Substitutions in a minibinder against an AraC effector-binding domain

The target is an AraC effector-binding domain-containing protein from an Armatimonadota bacterium.

Target sequence: MATPEIVEHRGLTVVGVEFPDASEKPHLTPYVWATLAARIGDIPNLVDPHLLYGIWYRKPDAVRPSYLVGVEVSHVATLPRGVAPRVIIAGSFVRAIHRGDVARIGETYAAIKHWMRWKDVEPRETATFEVYNTRQRITDEYEVAIHEPVT

Starting binder: DAFDDDDFFDSAGYFGLARKFFLMFLALIDEIIEIYRAAGRSAEARRRLRRAVEELIEIAIERYDRWIERFERDFRRRRRR

Predicted starting complex, target first:
Amino acid sequence: MATPEIVEHRGLTVVGVEFPDASEKPHLTPYVWATLAARIGDIPNLVDPHLLYGIWYRKPDAVRPSYLVGVEVSHVATLPRGVAPRVIIAGSFVRAIHRGDVARIGETYAAIKHWMRWKDVEPRETATFEVYNTRQRITDEYEVAIHEPVT
Amino acid sequence: DAFDDDDFFDSAGYFGLARKFFLMFLALIDEIIEIYRAAGRSAEARRRLRRAVEELIEIAIERYDRWIERFERDFRRRRRR
Repeated sequence: MATPEIVEHRGLTVVGVEFPDASEKPHLTPYVWATLAARIGDIPNLVDPHLLYGIWYRKPDAVRPSYLVGVEVSHVATLPRGVAPRVIIAGSFVRAIHRGDVARIGETYAAIKHWMRWKDVEPRETATFEVYNTRQRITDEYEVAIHEPVT
Repeated sequence: DAFDDDDFFDSAGYFGLARKFFLMFLALIDEIIEIYRAAGRSAEARRRLRRAVEELIEIAIERYDRWIERFERDFRRRRRR
């Protein structure tokens, strides 16, 4: 993992397909991306069609976090069935790059948590987001930008 | 502060094998977006392309379904010995 950095990030309005069981059933995540693929042609107001997002968030009283895969929009208009909005609050984030096998992304999340503890950086209780920039070649060397919210 | 993300991706090789298909679907979404951008504003062109897009998605899903079924069958066989 490249050295994490603290960045200021603007807010995002993302719309996409929710997957509440992602933590328990990660092998089903490709189907969620397929569902987004089936809906993407009907989503208006895309900001950048080459940026795809994965968002980890926690619903009130939820035992485990939920996941959403989606795209940024400039504003929410009529959405196709099964597509819901999620807002990322502007603020400070620890940004880290995961490179290589996406199935090992959990090791990068663990490394970020250890780095934050070592640096005495406090997490915020808001959503984590991942950026998938499709301008890169989509190979085993694919880079995912992870953004952990911090105070 | 559990390491929930480690749990997500640390099971018995499921995630490593699913990785290839995840990358395939990511590439598919990018291609679909470009197909619709190329079609422009023509409602008829977009409707025709939607049918083709849906077929591509179905083919990809069927490939992933077969792979998951095969993997789960082989996994169960090893656990039963």

Every structure and effect described here is a computed prediction, not a measurement.

What does D65→Y do to the starting binder, the first baseline? The variant ranks far lower, and the model cannot place it with confidence. D65, in the binder's third helix, hydrogen-bonds to target Y31 and rests against it. Tyrosine is much larger and uncharged, so it probably cannot reproduce that short polar link.

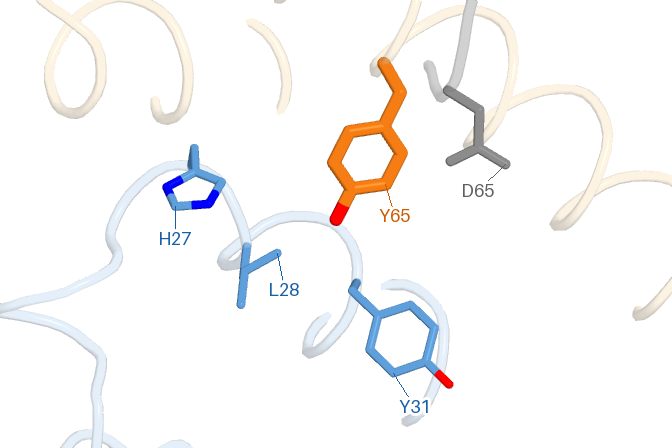
D65→Y near target H27, L28 and Y31, with the old side chain gray, the new one orange and target residues blue. Only one of the repeated predictions is pictured each time, with dashes for its possible hydrogen bonds; the text goes by what most predictions agree on, which may be fewer bonds.

How does F3→L + F15→N + I61→M fare? It is less likely to bind, by the model. Binder position 3, in a loop, loses a glancing contact with target K113. F15 lay against target P26 and A103, whereas asparagine only grazes A103. M61 keeps target Y31 and A34 and adds P30. The lost aromatic packing may matter, but no substitution is isolated here.

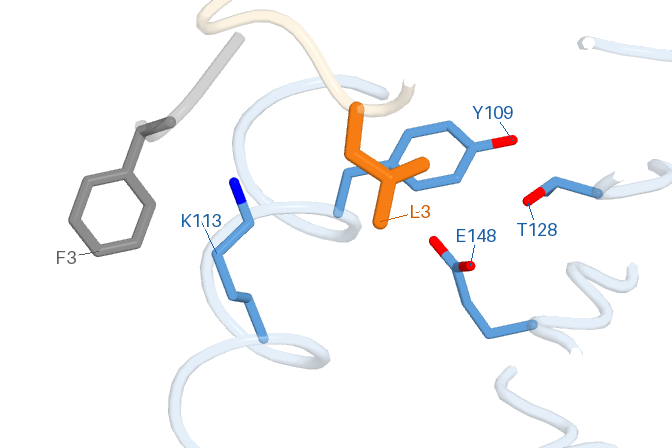
F3→L with target Y109, K113, T128 and E148, the old binder overlaid on the new pose.

What about F25→L + I32→W + D65→Q? The calculation strongly disfavors it and finds no reliable pose. In the binder's second helix, F25 covered target P30 and A34, and I32 met target A37 and I40. Shrinking the first, enlarging the second or altering the hydrogen bond to target Y31 could each contribute.

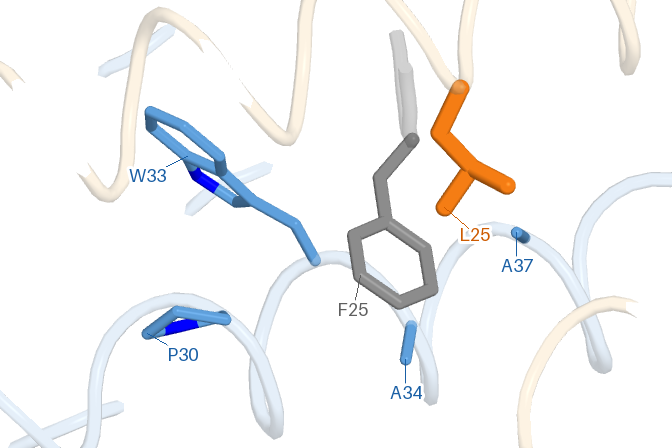
F25→L beside target P30, W33, A34 and A37.

What is the effect of R46→Y? It is predicted to be very damaging, leaving the binding mode uncertain. R46 reaches from the third helix to hydrogen-bond with the backbone of target G41. A rigid tyrosine presumably cannot replace arginine's flexible reach and multiple hydrogen-bond donors.

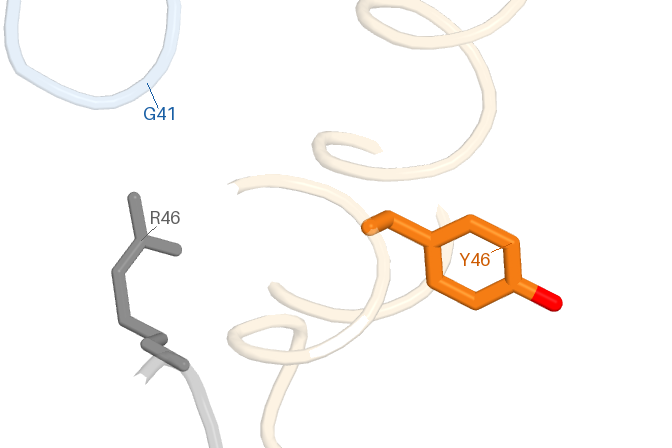
R46→Y near target G41, the variant overlaid on the earlier design's pose.

Where does I57→E rank? It falls below the baseline. In the third helix, I57 sat on target A37 and A38; glutamate sits on A34 and A38. Other contacts shift too, with binder F21 gaining target P30 and binder F8 losing target W56. A carboxylate is probably a poor partner for alanine methyl groups.

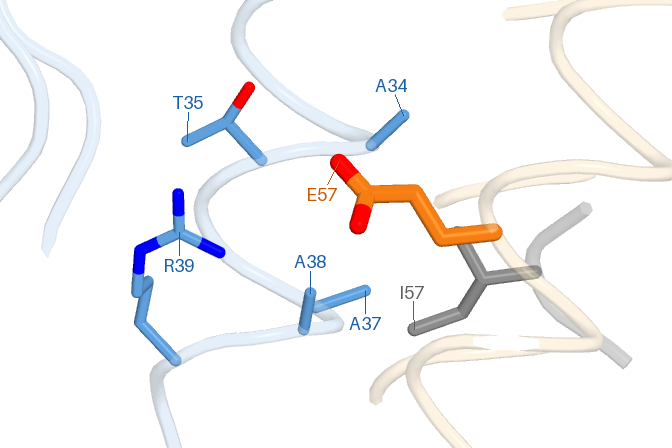
I57→E with target A34, T35, A37, A38 and R39.

What happens with F22→V? The binder becomes far more likely to bind, by the model, and this is the new baseline. In the second helix, F22 touched target W33, V102 and Y132, while valine touches P30 and W33. Binder R19 gains target A103 and I105, and binder K20 forms a salt bridge with target D101, although binder F8 loses target W56. The smaller side chain may let the helix settle into a better fit.

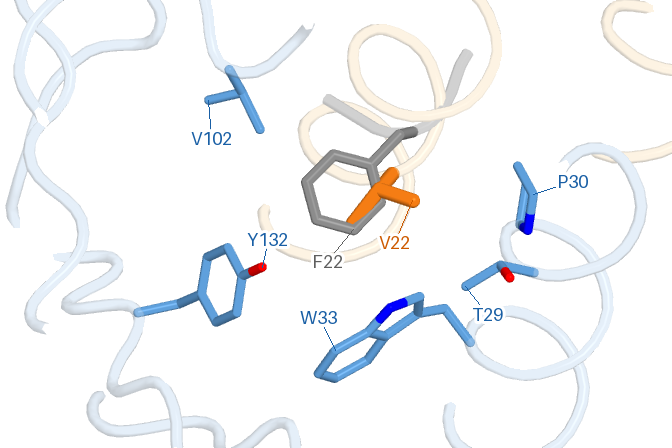
F22→V among target T29, P30, W33, V102 and Y132.

How does the model respond to D30→G? The substitution is predicted to be tolerated, with no clear gain, so the baseline stays. Binder D30 hydrogen-bonded to target H50 and T134, which glycine hardly reaches. Binder E34 picks up a hydrogen bond to H50, perhaps compensating, while L23, I29 and I32 on the same helix lose some packing.

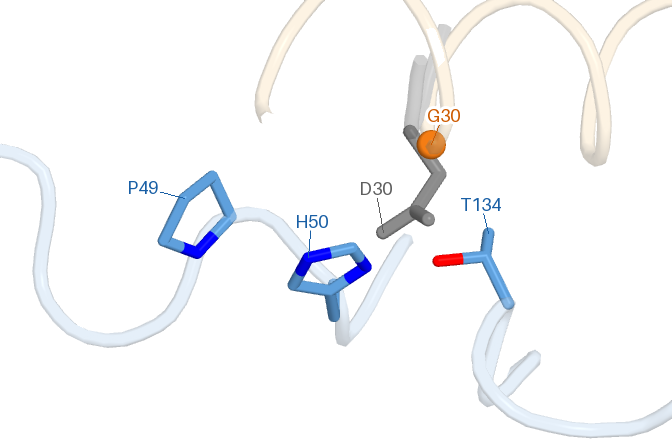
D30→G beside target P49, H50 and T134.

What comes of I32→L? It ranks lower. Both isomers contact target A37 and I40, but binder R19 loses target I105, binder L23 loses target Y132, and the salt bridge from binder K20 disappears. The local contacts do not explain this, though different branching might shift the whole helix.

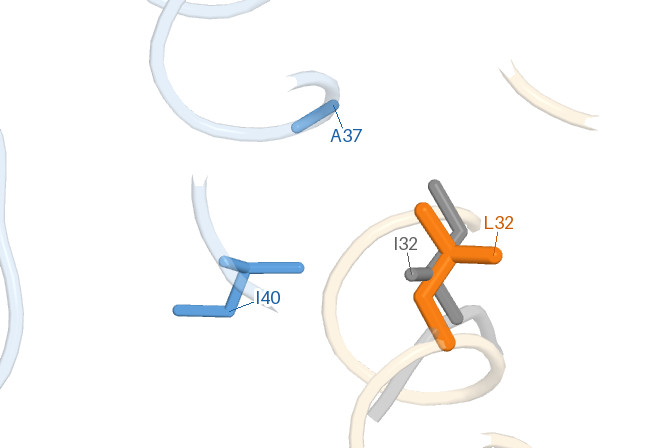
I32→L against target A37 and I40.

What does F15→K + A18→V + L26→I bring? The calculation favors it, and all three substitutions join the baseline. Along the second helix, K15 gives up the phenylalanine's contact with target P26, V18 adds target H27 to P30, and I26 retains target W33, L52 and Y132. Binder I68 loses H27. Valine's extra reach may help, but the credit cannot be divided.

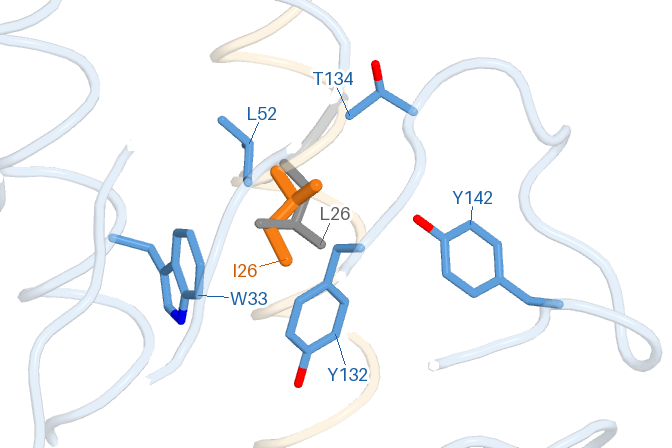
L26→I with target W33, L52, Y132, T134 and Y142.

How does F9→Q compare? It ranks about level and is not kept. F9, in the first helix, has no stable target contact in this baseline. Glutamine hydrogen-bonds to the backbone of target E24, while binder F3 and Y14 gain target H27 and P26, respectively. Added contacts evidently need not improve the prediction.

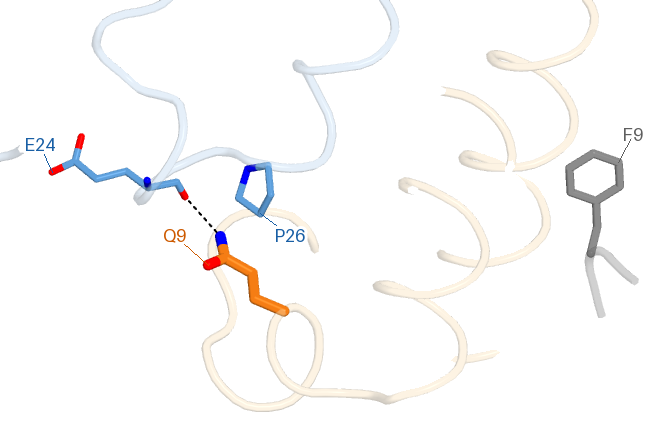
F9→Q near target E24 and P26, the old binder overlaid on the new pose.

What results from Y14→F + D30→G + I33→Q? The trial is predicted to be neutral, leaving the baseline unchanged. Binder F14 rests on target H27, which tyrosine only brushed. G30 again gives up its hydrogen bonds as binder E34 engages target H50. Q33 keeps target I40 and P49, loses L46 and hydrogen-bonds to the P49 backbone. Gains and losses may cancel.

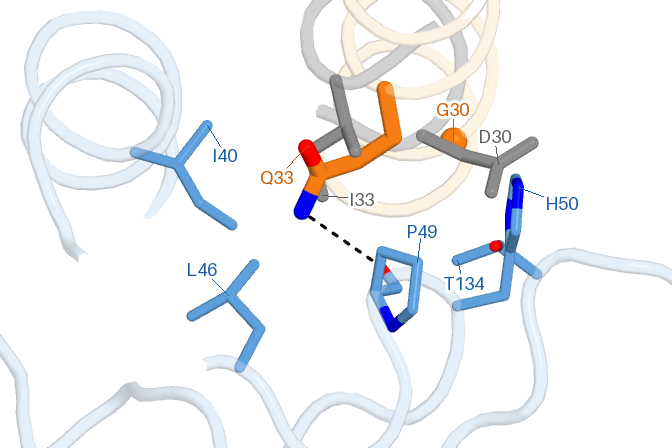
I33→Q and D30→G with target I40, L46, P49, H50 and T134.

How does L23→Q + I26→F + R46→S turn out? It is far less likely to bind, by the model, which offers no trustworthy pose. Binder L23 nestled among target V102, Y132, I138 and Y142, and binder I26 against target W33, L52 and Y132. Polarity or bulk could disrupt this hydrophobic patch, and serine is probably too short to reach target G41.

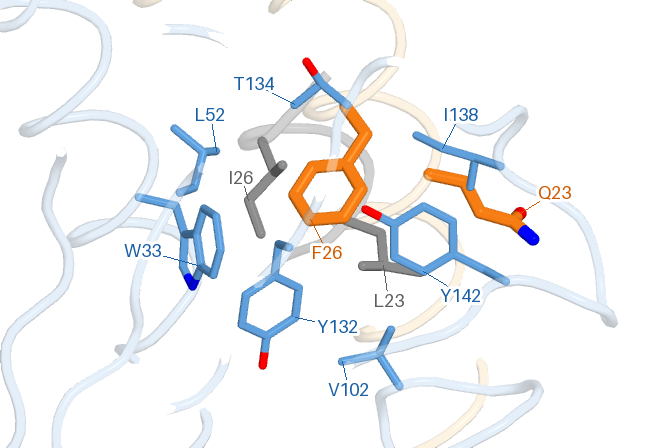
I26→F and L23→Q with target W33, L52, V102, Y132, T134, I138 and Y142.

What does I61→S change? The ranking hardly moves, and the baseline keeps isoleucine. Binder I61 lay against target Y31 and A34, whereas serine just skims A34. That packing therefore seems dispensable in this design.

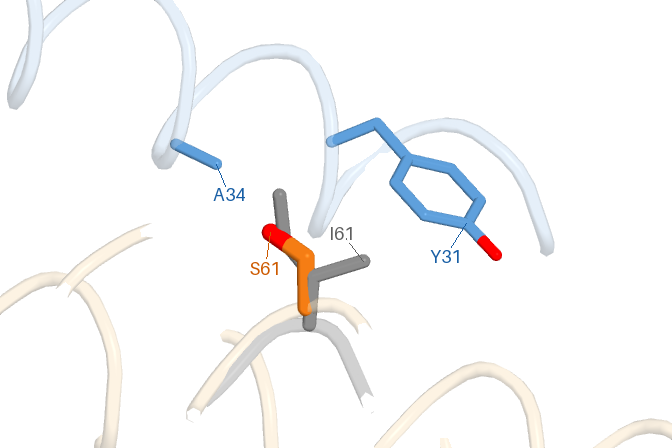
I61→S beside target Y31 and A34.

Where does Y14→F + I26→P + R78→A land? It ranks far lower, without a dependable pose. Binder R78 had no lasting target contact, and Y14→F appeared earlier in a neutral combination. Suspicion falls on proline, which lacks a backbone amide hydrogen and could distort the helix where it meets target W33, L52 and Y132.

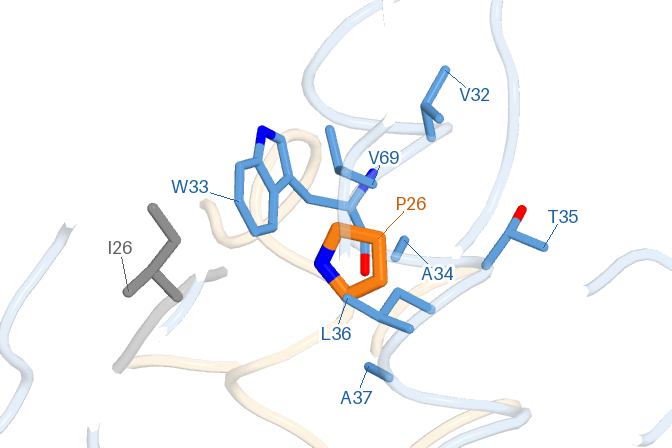
I26→P with target V32, W33, A34, T35, L36, A37 and V69, the variant overlaid on the earlier design's pose.

What does F3→L do alone? It is predicted to be tolerated but no better, and is not carried forward. Neither side chain in this binder loop holds a steady target contact. That points toward the other substitutions in the second trial as the cause of its drop, although the baseline has since changed.

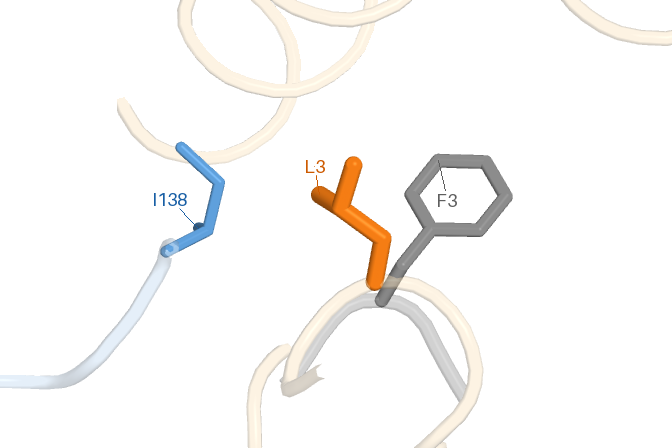
F3→L with target I138.

How is F8→I + I32→N + R50→M judged? The calculation heavily disfavors it and cannot settle on a pose. Binder F8 only grazed target D140. More plausibly, asparagine is too polar for target A37 and I40, or methionine's inability to keep the salt bridge with target D42 is costly. The trial cannot separate these effects.

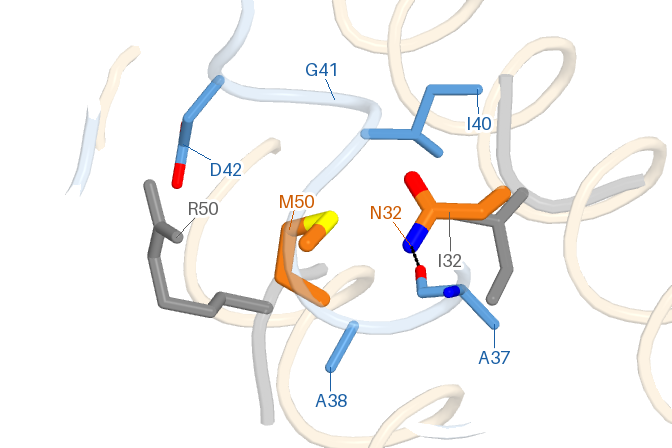
I32→N and R50→M with target A37, A38, I40, G41 and D42.

What follows from Y14→E + V22→K + I61→F? The combination is predicted to be severely damaging, with no convincing placement on the target. Binder V22 fitted against target T29, P30 and W33, where a long, charged lysine seems ill suited. Glutamate near target H27 or added bulk beside target Y31 and A34 may also contribute.

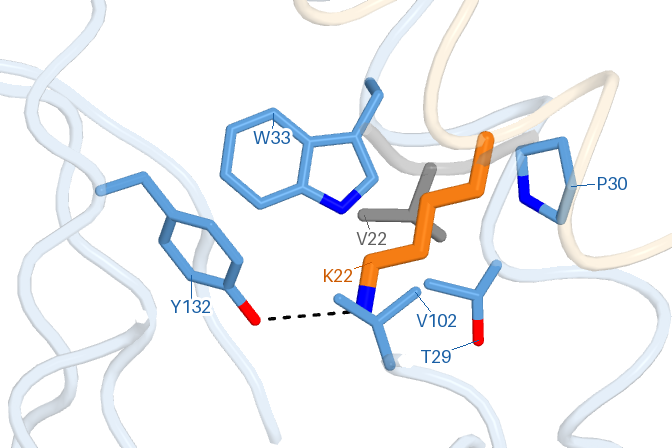
V22→K among target T29, P30, W33, V102 and Y132.

What is the outcome of F8→L + F25→Y + I29→M? It ranks far below the baseline. Binder L8 makes no stable contact, Y25 keeps target P30, W33 and A34, and M29 keeps target W33, L36, A37, I40 and L52. Elsewhere, binder V18 gains a partner, while R19, I32 and I33 each lose one. These modest shifts do not explain so large a drop.

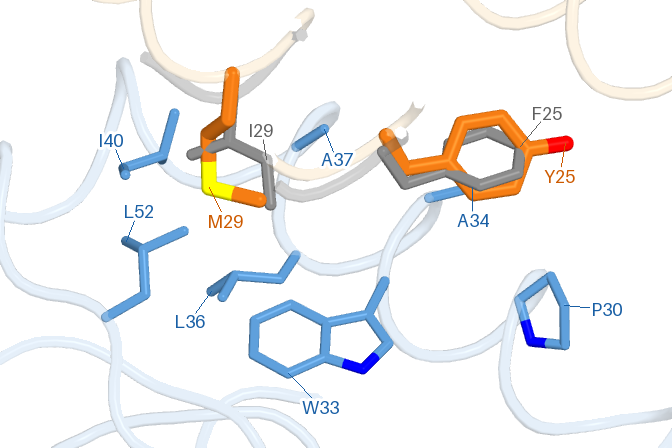
I29→M and F25→Y with target P30, W33, A34, L36, A37, I40 and L52.

Which design ranks highest overall? It carries F15→K + A18→V + F22→V + L26→I, ranks far above the start and has a confidently predicted interface.

Final binder: DAFDDDDFFDSAGYKGLVRKFVLMFIALIDEIIEIYRAAGRSAEARRRLRRAVEELIEIAIERYDRWIERFERDFRRRRRR

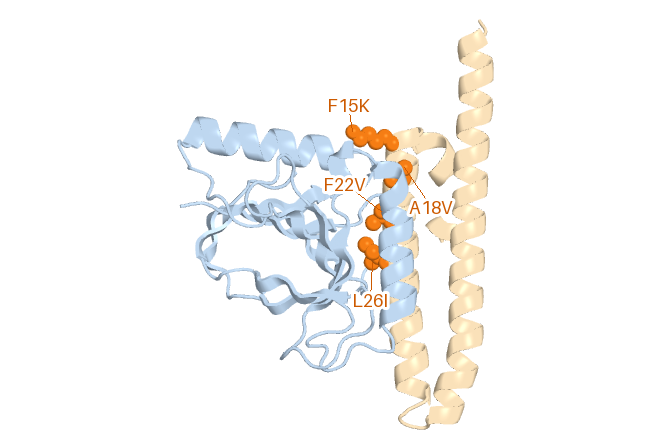
The final complex, with the target pale blue, the binder pale orange and side chains that differ from the start as orange spheres.

What does this target want from a binder? The predictions favor a hydrophobic helical face along target P30, W33, A37, I40, L52 and Y132. The clearest preferences are compact valine over phenylalanine at binder position 22 and isoleucine over leucine at 32. Binder V18, L23, F25, I26 and I29 fill out that face, though they were varied only in combinations. On the third helix, the model prefers nonpolar I57 over the target's alanines, R46 at the target G41 backbone and D65 at target Y31. Salt bridges from binder K20 and R50 to target D101 and D42 flank the interface, with their individual value untested.

Binder positions 3, 9, 30 and 61 each tolerate the substitution tried there alone. The predictions argue against tyrosine at 46 or 65 and glutamate at 57, and, less directly, against charge, polarity, extra bulk or proline in the middle of the hydrophobic face.